# Nanobody mutations at the surface of a bacterial dehydratase

An arginine set among acidic side chains was the most distinctive residue of this site on 3-hydroxyacyl-[acyl-carrier-protein] dehydratase from Micrococcaceae. The binder was a 126-residue nanobody, numbered sequentially rather than by an antibody scheme. All structures and binding effects below were predicted by computation, and none was measured.

Target sequence: MSTTLQAGDILSRLPHRHPMVLLDRVEDLNYGKSATGIKNITISDPVLQGHFPNNPVYPGVYMIEASAQLCGLLLGSPAGEDGPVLGYLASVRKFKFVTPVHPGDVLNIQARAGVSHANLADFSVDIKVSGKIVASGSLALARIDPDPST

Starting nanobody: QVQLVESGGGLVQAGGSLRLSCAVSGRTSSIYAVGWFRQAPGKEREFVATIRWSGGRTLYADSVKGRFTISRDTAKNMVFLQMNSLKIEDTALYYCAVLTNVLAPDRRDEESYNYWGQGTQVTVSS

The two are predicted to dock like this:
């Protein structure tokens, strides 16, 4: 049975906070393998005030960031006992934005882990709205420990 | 291809201290974390402690928390387990192990570890 993370669970596992925390829910979380991220695009989202006035379109770069946060959760542990996941975005490759995303859309972000070595992991990402691809690409994360007192 | 050699085991009285060492050689650039596990006679191998190679974040089994300290020297590719306030129940064969994959879901799970040493015996007497 796959794990579901509610917003509170996400906040306990990622260091991101408003306005940078982007995921509303995670479904089908298989640590180290795959996950689905859910992001509701609402007219109240502050980014839509500036992107663009009178023509709200969710920015592609925010879709990349939401995808990176989801991939960061794949580096975590089931109980979250290994501390919050701090992953730096090491690369973004071949991201394509096929269809504009508007208020009222729900992003279904599907992430799959690829190769990994030491603290670095690759991921592939497909983003759908109503079952149709709106964006896709690949990214790599490096897990970095915070500056520790130990 | 990573090789691990444990040392520092021996006989010690209850309440005493012992320091285990683990020398890691071979493809040391692949190290993500190093752990200590132990196996008492007739029992399953159990997690003791683990340390991430980068940044040094540690996890401990509840049975050893406050008594054991894991540490590492990344320049020398060495990992240590300082064992204080030893109990008879700590008697076991102690193994070090290397985890090479950031995607492993739980560093406390022995199945996450890719390479293992031969073990060093620790015997705690009354």
């Amino acid at each position: 049975m796959s794990t579901t993370l509610q917003a509170g669970d996400i906040l306990s596992r990622l260091p991101h906070r408003h306005p940078m925390v982007l995921l509303d829910r995670v479904e089908d979380l298989n640590y180290g393998k795959s996950a689905t991220g859910i992001k509701n695009i609402t007219i109240s989202d502050p980014v839509l005030q500036g992107h663009f006035p009178n023509n709200p379109v969710y920015p592609g770069v925010y879709m990349i960031e939401a995808s990176a946060q989801l991939c960061g959760l794949l580096l975590g542990s089931p109980a979250g006992e290994d501390g919050p996941v701090l992953g730096y975005l090491a690369s973004v490759r071949k991201f394509k934005f096929v269809t504009p995303v508007h208020p009222g859309d729900v992003l279904n972000i599907q992430a799959r882990a690829g190769v990994s070595h030491a603290n670095l992991a690759d991921f592939s990402v497909d983003i759908k709205v109503s079952g149709k691809i709106v964006a896709s690409g690949s990214l790599a994360l490096a897990r970095i420990d915070p500056d520790p007192s130990t | 291809q990573v090789q691990l050699v444990e040392s520092g085991g021996g006989l010690v009285q209850a309440g005493g201290s012992l320091r285990l060492s683990c020398a890691v050689s071979g493809r040391t650039s692949s190290i993500y974390a190093v752990g200590w596990f132990r196996q008492a006679p007739g029992k399953e191998r159990e997690f003791v402690a683990t340390i991430r190679w980068s940044g040094g974040r540690t996890l401990y089994a509840d049975s050893v928390k406050g008594r054991f300290t894991i540490s590492r020297d990344t320049a020398k590719n060495m990992v240590f387990l300082q064992m204080n306030s030893l109990k008879i129940e700590d008697t076991a064969l102690y193994y070090c192990a290397v985890l090479t994959n950031v995607l492993a879901p739980d560093r406390r799970d022995e199945e996450s570890y890719n390479y293992w040493g031969q073990g060093t015996q620790v015997t705690v007497s009354s």

That arginine, target R143, lay near target D82 and D145, and the nanobody approached the site with its CDR1, CDR2 and CDR3 loops. Each mutant was made from, and compared with, the baseline, meaning the best design up to that point.

## 1. I31Y

Binder I31, in CDR1, only grazed target A118. I31Y was predicted to weaken affinity. The mutant had no reliable pose, and so marginal a contact did not explain the loss.

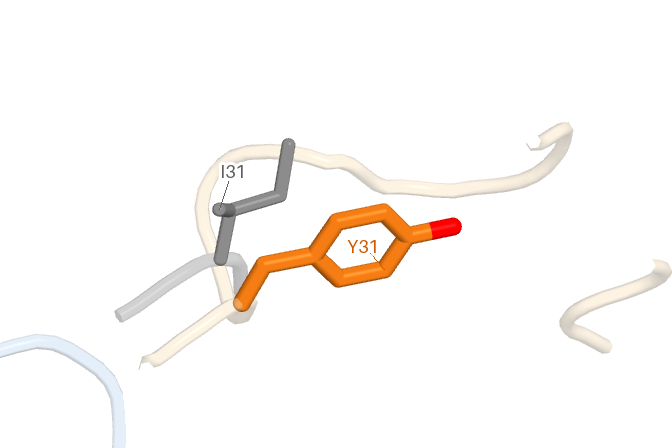
Close-up of I31Y, with the old side chain gray and the new one orange; target residues, blue in these views, are too distant to be drawn here. These views use one predicted model apiece and draw its polar contacts as dashes; some don't hold up in repeat predictions, and the text doesn't count them.

## 2. L103K

The binder was altered by L103K, at a CDR3 leucine that nestled against target G32, L75, A113, S116, A121 and F123. Its predicted grip was greatly loosened, and no dependable pose emerged. This pocket was mostly nonpolar and probably could not compensate for stripping water from a charged amine.

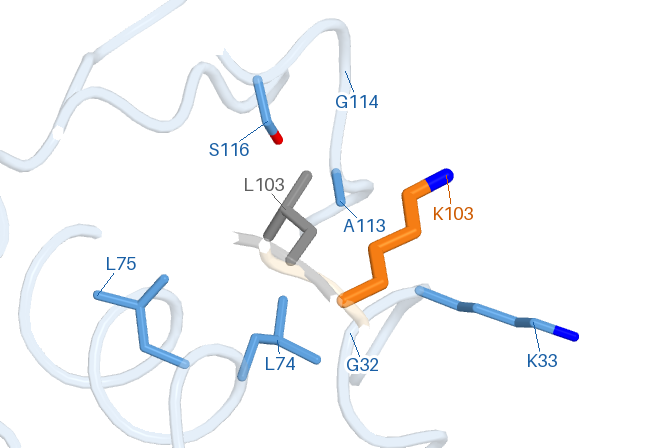
L103K with target G32, L75, A113 and S116 among the residues drawn.

## 3. S30E

Binder S30, in CDR1, lay in light contact with target H117 and A118. Following S30E, the binder was predicted to bind more weakly and could not be placed with confidence. A longer, charged side chain may have been hard to accommodate beside this target loop.

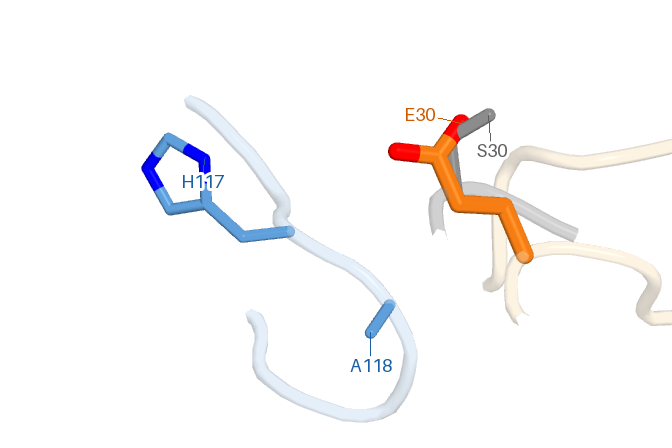
S30E beside target H117 and A118.

## 4. L103I

L103I exchanged the leucine in the target pocket around L75, A121 and F123 for its isomer. The mutation was predicted to weaken affinity sharply, and the pose became uncertain. Isoleucine is as hydrophobic as leucine but branches nearer the backbone, so the pocket appeared to select for shape as well as nonpolar character.

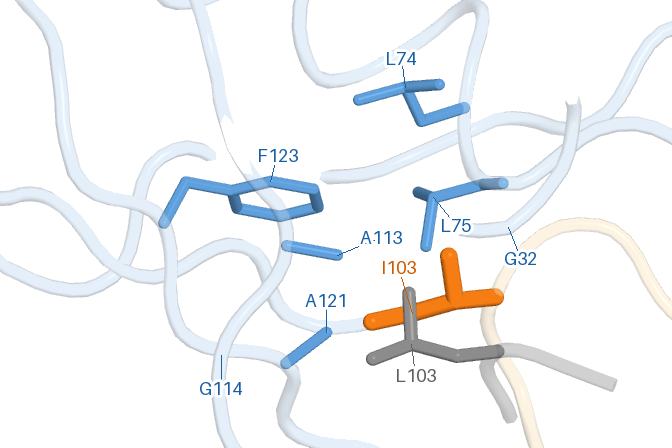
L103I with target L75, A113, A121 and F123 among its neighbors.

## 5. Y32K, R52Y, L103W and R108Y

The binder was altered by Y32K, R52Y, L103W and R108Y together. Y32 had rested on target A118 and N119, R52 had formed salt bridges with target D82 and D145, L103 had filled the pocket, and R108 had paired with target E81. The predicted grip was greatly loosened, with no reliable pose. Tryptophan may have been too large for the pocket, but the mutations could not be judged separately.

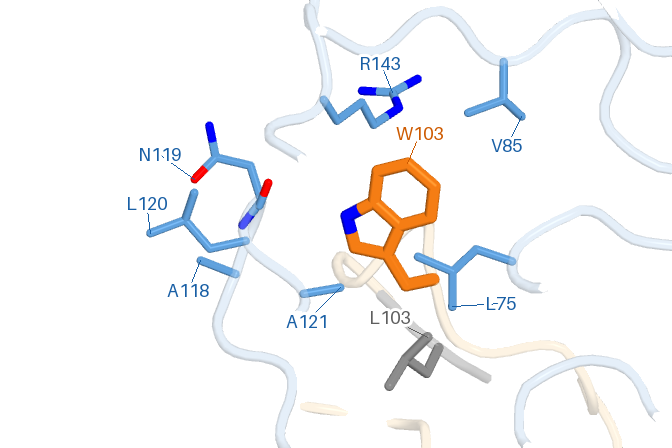
L103W with target L75, L120, A121 and R143 among the residues drawn.

## 6. Y32H

Binder Y32, in CDR1, laid its ring against target A118 and N119. Following Y32H, the binder was predicted to bind more weakly, and its placement was uncertain. The smaller, more polar histidine ring probably covered this loop less well.

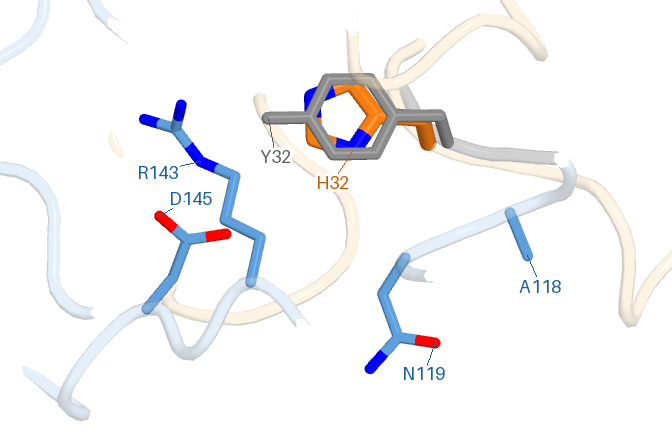
Y32H with target A118, N119, R143 and D145.

## 7. S54V

Binder S54, in CDR2, made only glancing contact with target D145. S54V was predicted to improve affinity and entered the baseline. The valine brushed target N119 as well as D145. A small nonpolar group may have fitted this edge better than a hydroxyl, although such light contacts explained little of the gain.

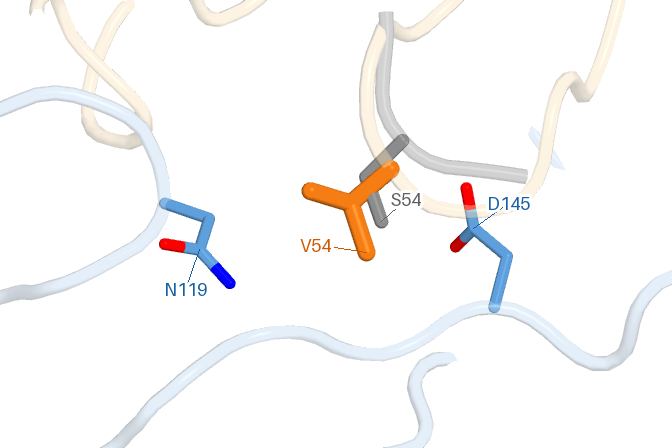
S54V with target N119 and D145.

## 8. L59V

The binder was altered by L59V, at a CDR2 leucine that leaned on target D82. Its predicted grip was thereby loosened. The valine only skimmed target E81 and D82, which suggested that it was too short to keep the packing.

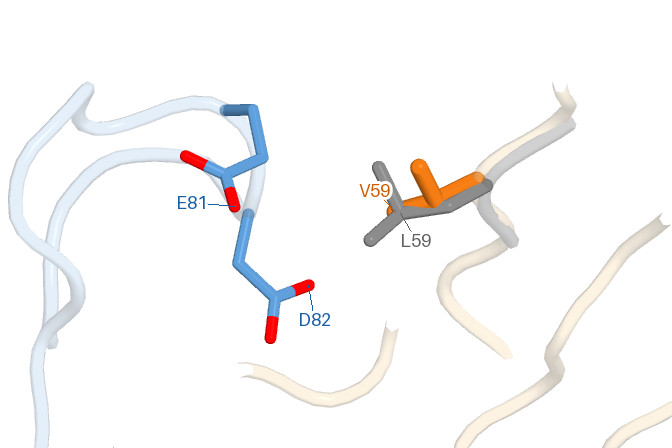
L59V with target E81 and D82.

## 9. V54K

Binder V54 lightly touched target N119 and D145. Following V54K, the binder was predicted to bind far more weakly and had no dependable pose. Although an aspartate was nearby, the long lysine may have crowded the edge or brought its charge too near target R143.

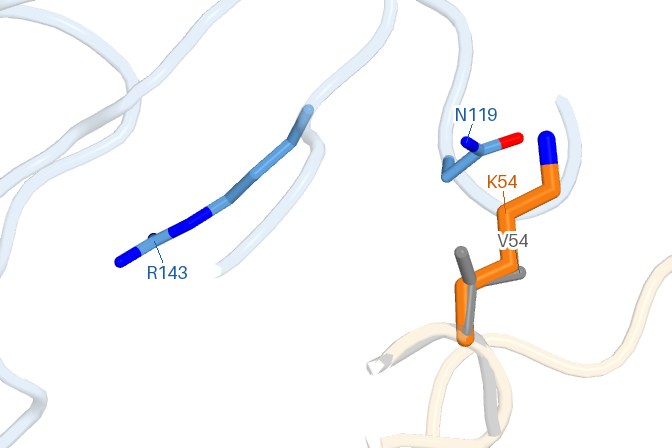
V54K laid onto the earlier design's pose, with target N119 and R143.

## 10. R107K

Binder R107, in CDR3, formed a salt bridge with target D82. R107K was predicted to improve affinity and was carried forward. The lysine kept the bridge and also packed against D82, despite lying near the like charge of target R143.

Elsewhere, hydrogen bonds appeared from the binder's S29 backbone to target H117, from binder Y32 to target D145, and between the backbones of binder G56 and target D145. Binder R57 and L59 lost their packing on target D82, as did binder V102 on target L120. The smaller charged group may have let the loops settle into a better hydrogen-bonded arrangement.

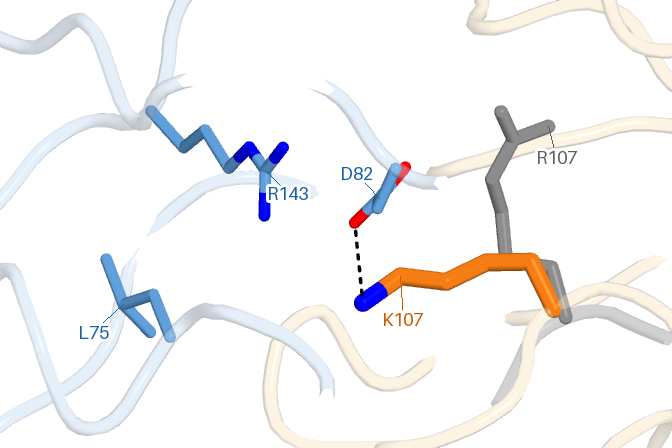
R107K with target L75, D82 and R143.

## 11. P105K

The binder was altered by P105K, at a CDR3 proline in loose contact with target Y31, G76, S77 and P78. Its predicted grip was greatly loosened, and no reliable pose was found. Proline restricts the backbone, and in this baseline its removal may have unsettled the loop carrying L103.

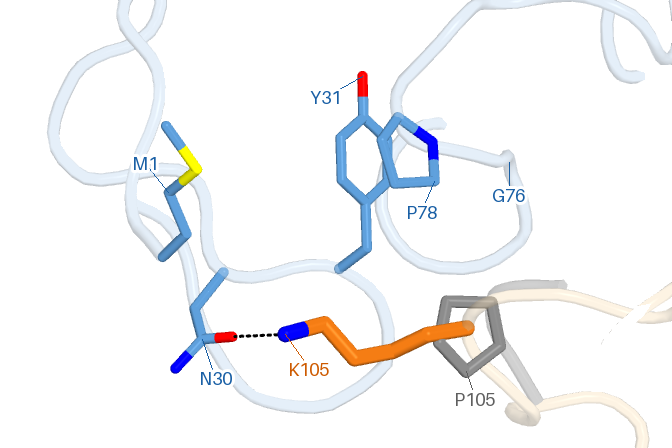
P105K with target N30, Y31, G76 and P78 among the residues drawn.

## 12. D106Y

Binder D106, in CDR3, had no persistent contact with the target. Following D106Y, the binder was predicted to bind about as strongly as before, and the baseline was unchanged. The tyrosine stacked against target P78, a common pairing for aromatic rings, but this contact brought no evident benefit by itself.

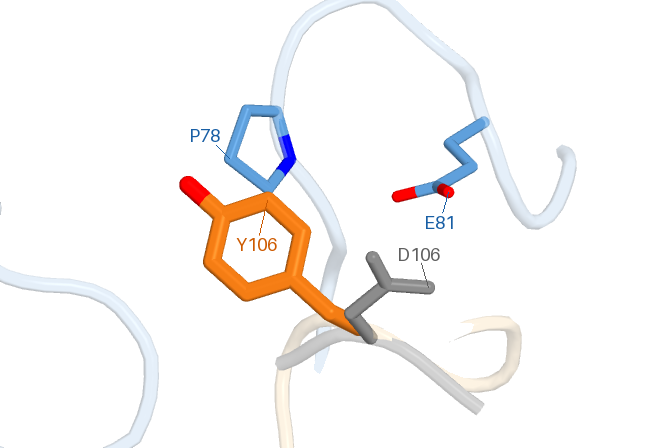
D106Y with target P78 and E81.

## 13. T100I

Binder T100, in CDR3, shared a backbone hydrogen bond with target A118. T100I was predicted to weaken affinity sharply. The isoleucine only grazed target S116 and A118, and the bond was gone, as were the backbone bonds from binder V102 to target A118 and from binder G56 to target D145. The bulkier side chain, lacking a hydroxyl, probably shifted the loop out of register.

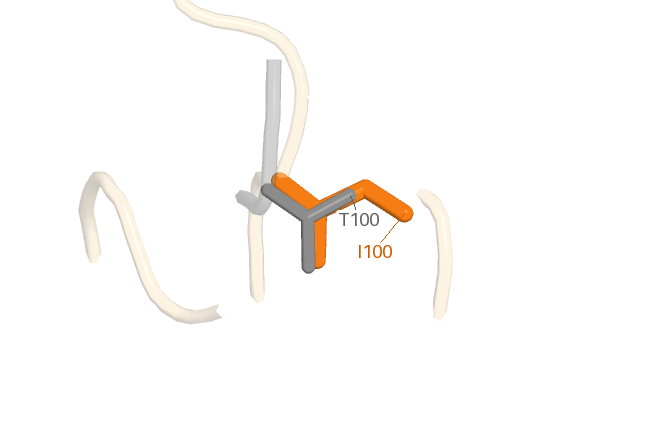
Close-up of T100I, with no target residue near enough to be drawn.

## 14. G56T

The binder was altered by G56T, at a CDR2 glycine whose backbone was hydrogen-bonded to that of target D145. Its predicted grip was thereby loosened.

The threonine kept this bond, packed on target D147 and bonded to its backbone. Binder V54 gained contact with target N119, and binder R57 with target G83 and P84. However, binder G55 and R57 lost their hydrogen bonds to the backbone of target D147 and P146, respectively. A side chain here may have distorted the turn at a cost the new contacts did not repay.

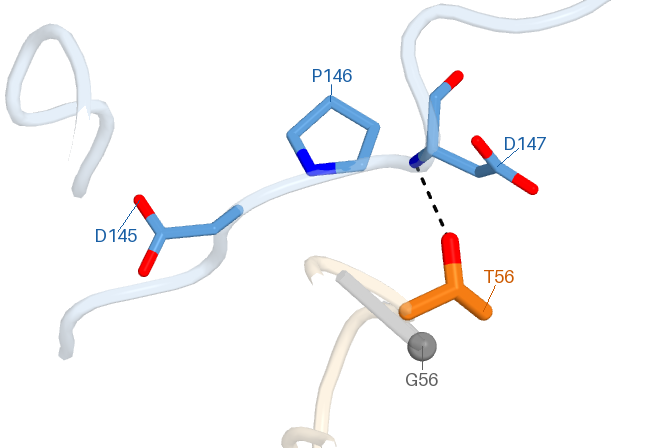
G56T with target D145, P146 and D147.

## 15. S30A, R52F, P105K and D106Y

This mutant combined S30A, R52F, P105K and D106Y. Binder S30 had brushed target H117 and A118, while R52 had bridged target D82 and D145 close to R143. P105 had loosely touched target Y31 and G76 to P78, and D106 had no steady partner. Following these mutations, the binder was predicted to bind more strongly, and all four entered the baseline.

A30 kept the same light contacts. F52 packed on target D145, giving up the salt bridges but also the likely repulsion from R143. K105 lay against target Y31 and P78 and made a backbone hydrogen bond to S77, while Y106 covered target P78 and E81. Binder V54 gained packing on target I144, whereas binder R57 lost its bond to target P146 and binder L103 its packing on target L75.

P105K alone had been strongly unfavorable and D106Y neutral, so the effects evidently depended on context. The neighboring tyrosine may have steadied the proline-free loop, but no single mutation could be credited.

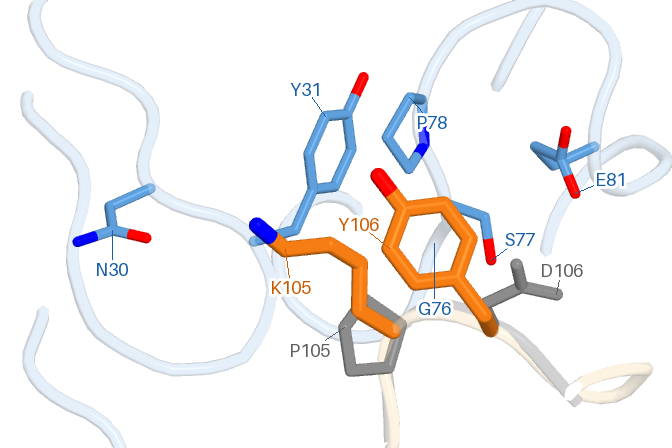
P105K and D106Y with target Y31, S77, P78 and E81 among the residues drawn.

## 16. S29T, Y32D, R57K and V102M

This mutant carried S29T, Y32D, R57K and V102M. Binder S29 had bonded through its backbone to target H117, and Y32 had packed on target A118 and N119 while bonding to R143 and D145. R57 had bridged target D82 and D145. V102 had sat against target L75, N119, A121 and R143, with a backbone bond to A118.

The set was predicted to weaken affinity sharply and left no dependable pose. Y32D removed a ring and placed an acid near target D145, and methionine may have overfilled the valine's space, but the causes were not separable.

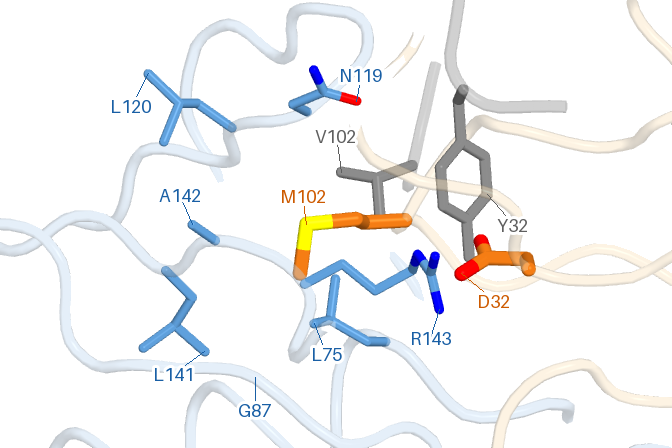
V102M and Y32D with target L75, N119, L120 and R143 among their neighbors.

## 17. G56R

The binder was altered by G56R, at the glycine paired with the backbone of target D145. Its predicted grip was thereby loosened. The arginine kept that bond but formed no salt bridge, and binder R57 gained a bond to the backbone of target D82. The contacts did not account for the loss; together with G56T, it suggested that the turn needed glycine's conformational freedom.

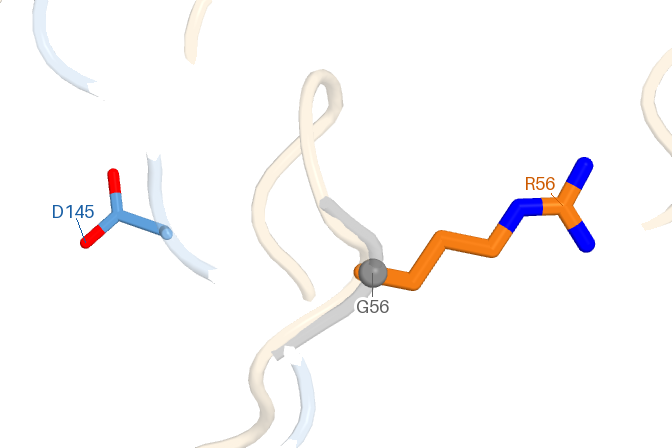
G56R with target D145.

## 18. F52R, V54R, V102I and Y106D

This mutant combined F52R, V54R, V102I and Y106D. Binder F52 had rested on target D145, and V54 had packed on target I144 with a backbone bond to D145. V102 had fitted among target L75, N119, A121 and R143, and Y106 had covered target P78 and E81.

Following these mutations, the binder was predicted to bind far more weakly and could not be placed reliably. V54R echoed the unfavorable V54K, and Y106D left K105 without its neighboring tyrosine. Either could have contributed, as could the other two mutations.

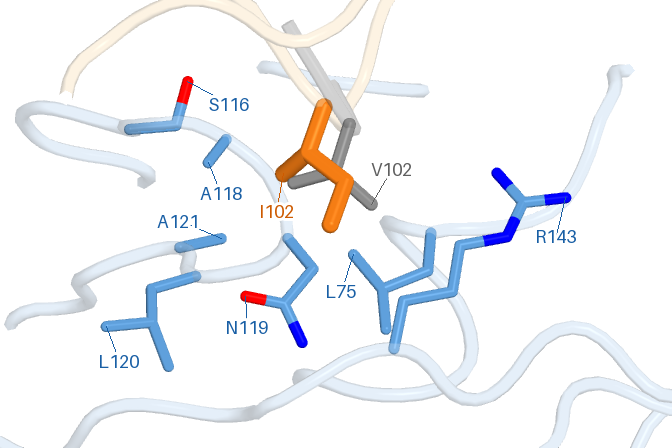
V102I with target L75, A118, N119, A121 and R143 among the residues drawn.

## The best design and what the target favored

Mutant 15 was the best design, carrying S30A, R52F, S54V, P105K, D106Y and R107K. It was predicted to bind far better than the starting nanobody, although its modelled interface was only moderately confident.

Final nanobody: QVQLVESGGGLVQAGGSLRLSCAVSGRTSAIYAVGWFRQAPGKEREFVATIFWVGGRTLYADSVKGRFTISRDTAKNMVFLQMNSLKIEDTALYYCAVLTNVLAKYKRDEESYNYWGQGTQVTVSS

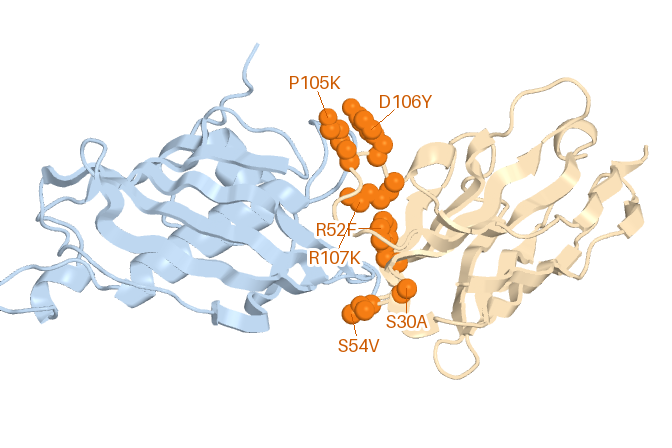
The final complex, with the target pale blue, the binder pale orange and side chains that differ from the start shown as orange spheres.

The predictions favored a hydrophobic CDR3 anchor flanked by backbone hydrogen bonds. Leucine at binder position 103 suited the target pocket around A113, A121 and F123, where neither a charge nor a differently branched chain was tolerated. Binder T100 and V102 paired with the backbone of target A118, and binder Y32 covered that loop while bonding to target R143 and D145.

Along target I144 to D147, the predictions favored a compact CDR2 turn, with valine at binder position 54 and glycine at 56. Target D82 was met by binder R57 and by a positive charge at 107, where lysine outperformed arginine. Binder F52, K105 and Y106 were supported only as part of a set with A30.

The changes to avoid, according to the predictions, were glutamate at binder position 30, tyrosine at 31, a smaller ring at 32, a long basic chain at 54, a side chain at 56, a shorter one at 59, added nonpolar bulk at 100, replacement of L103, and P105K on its own.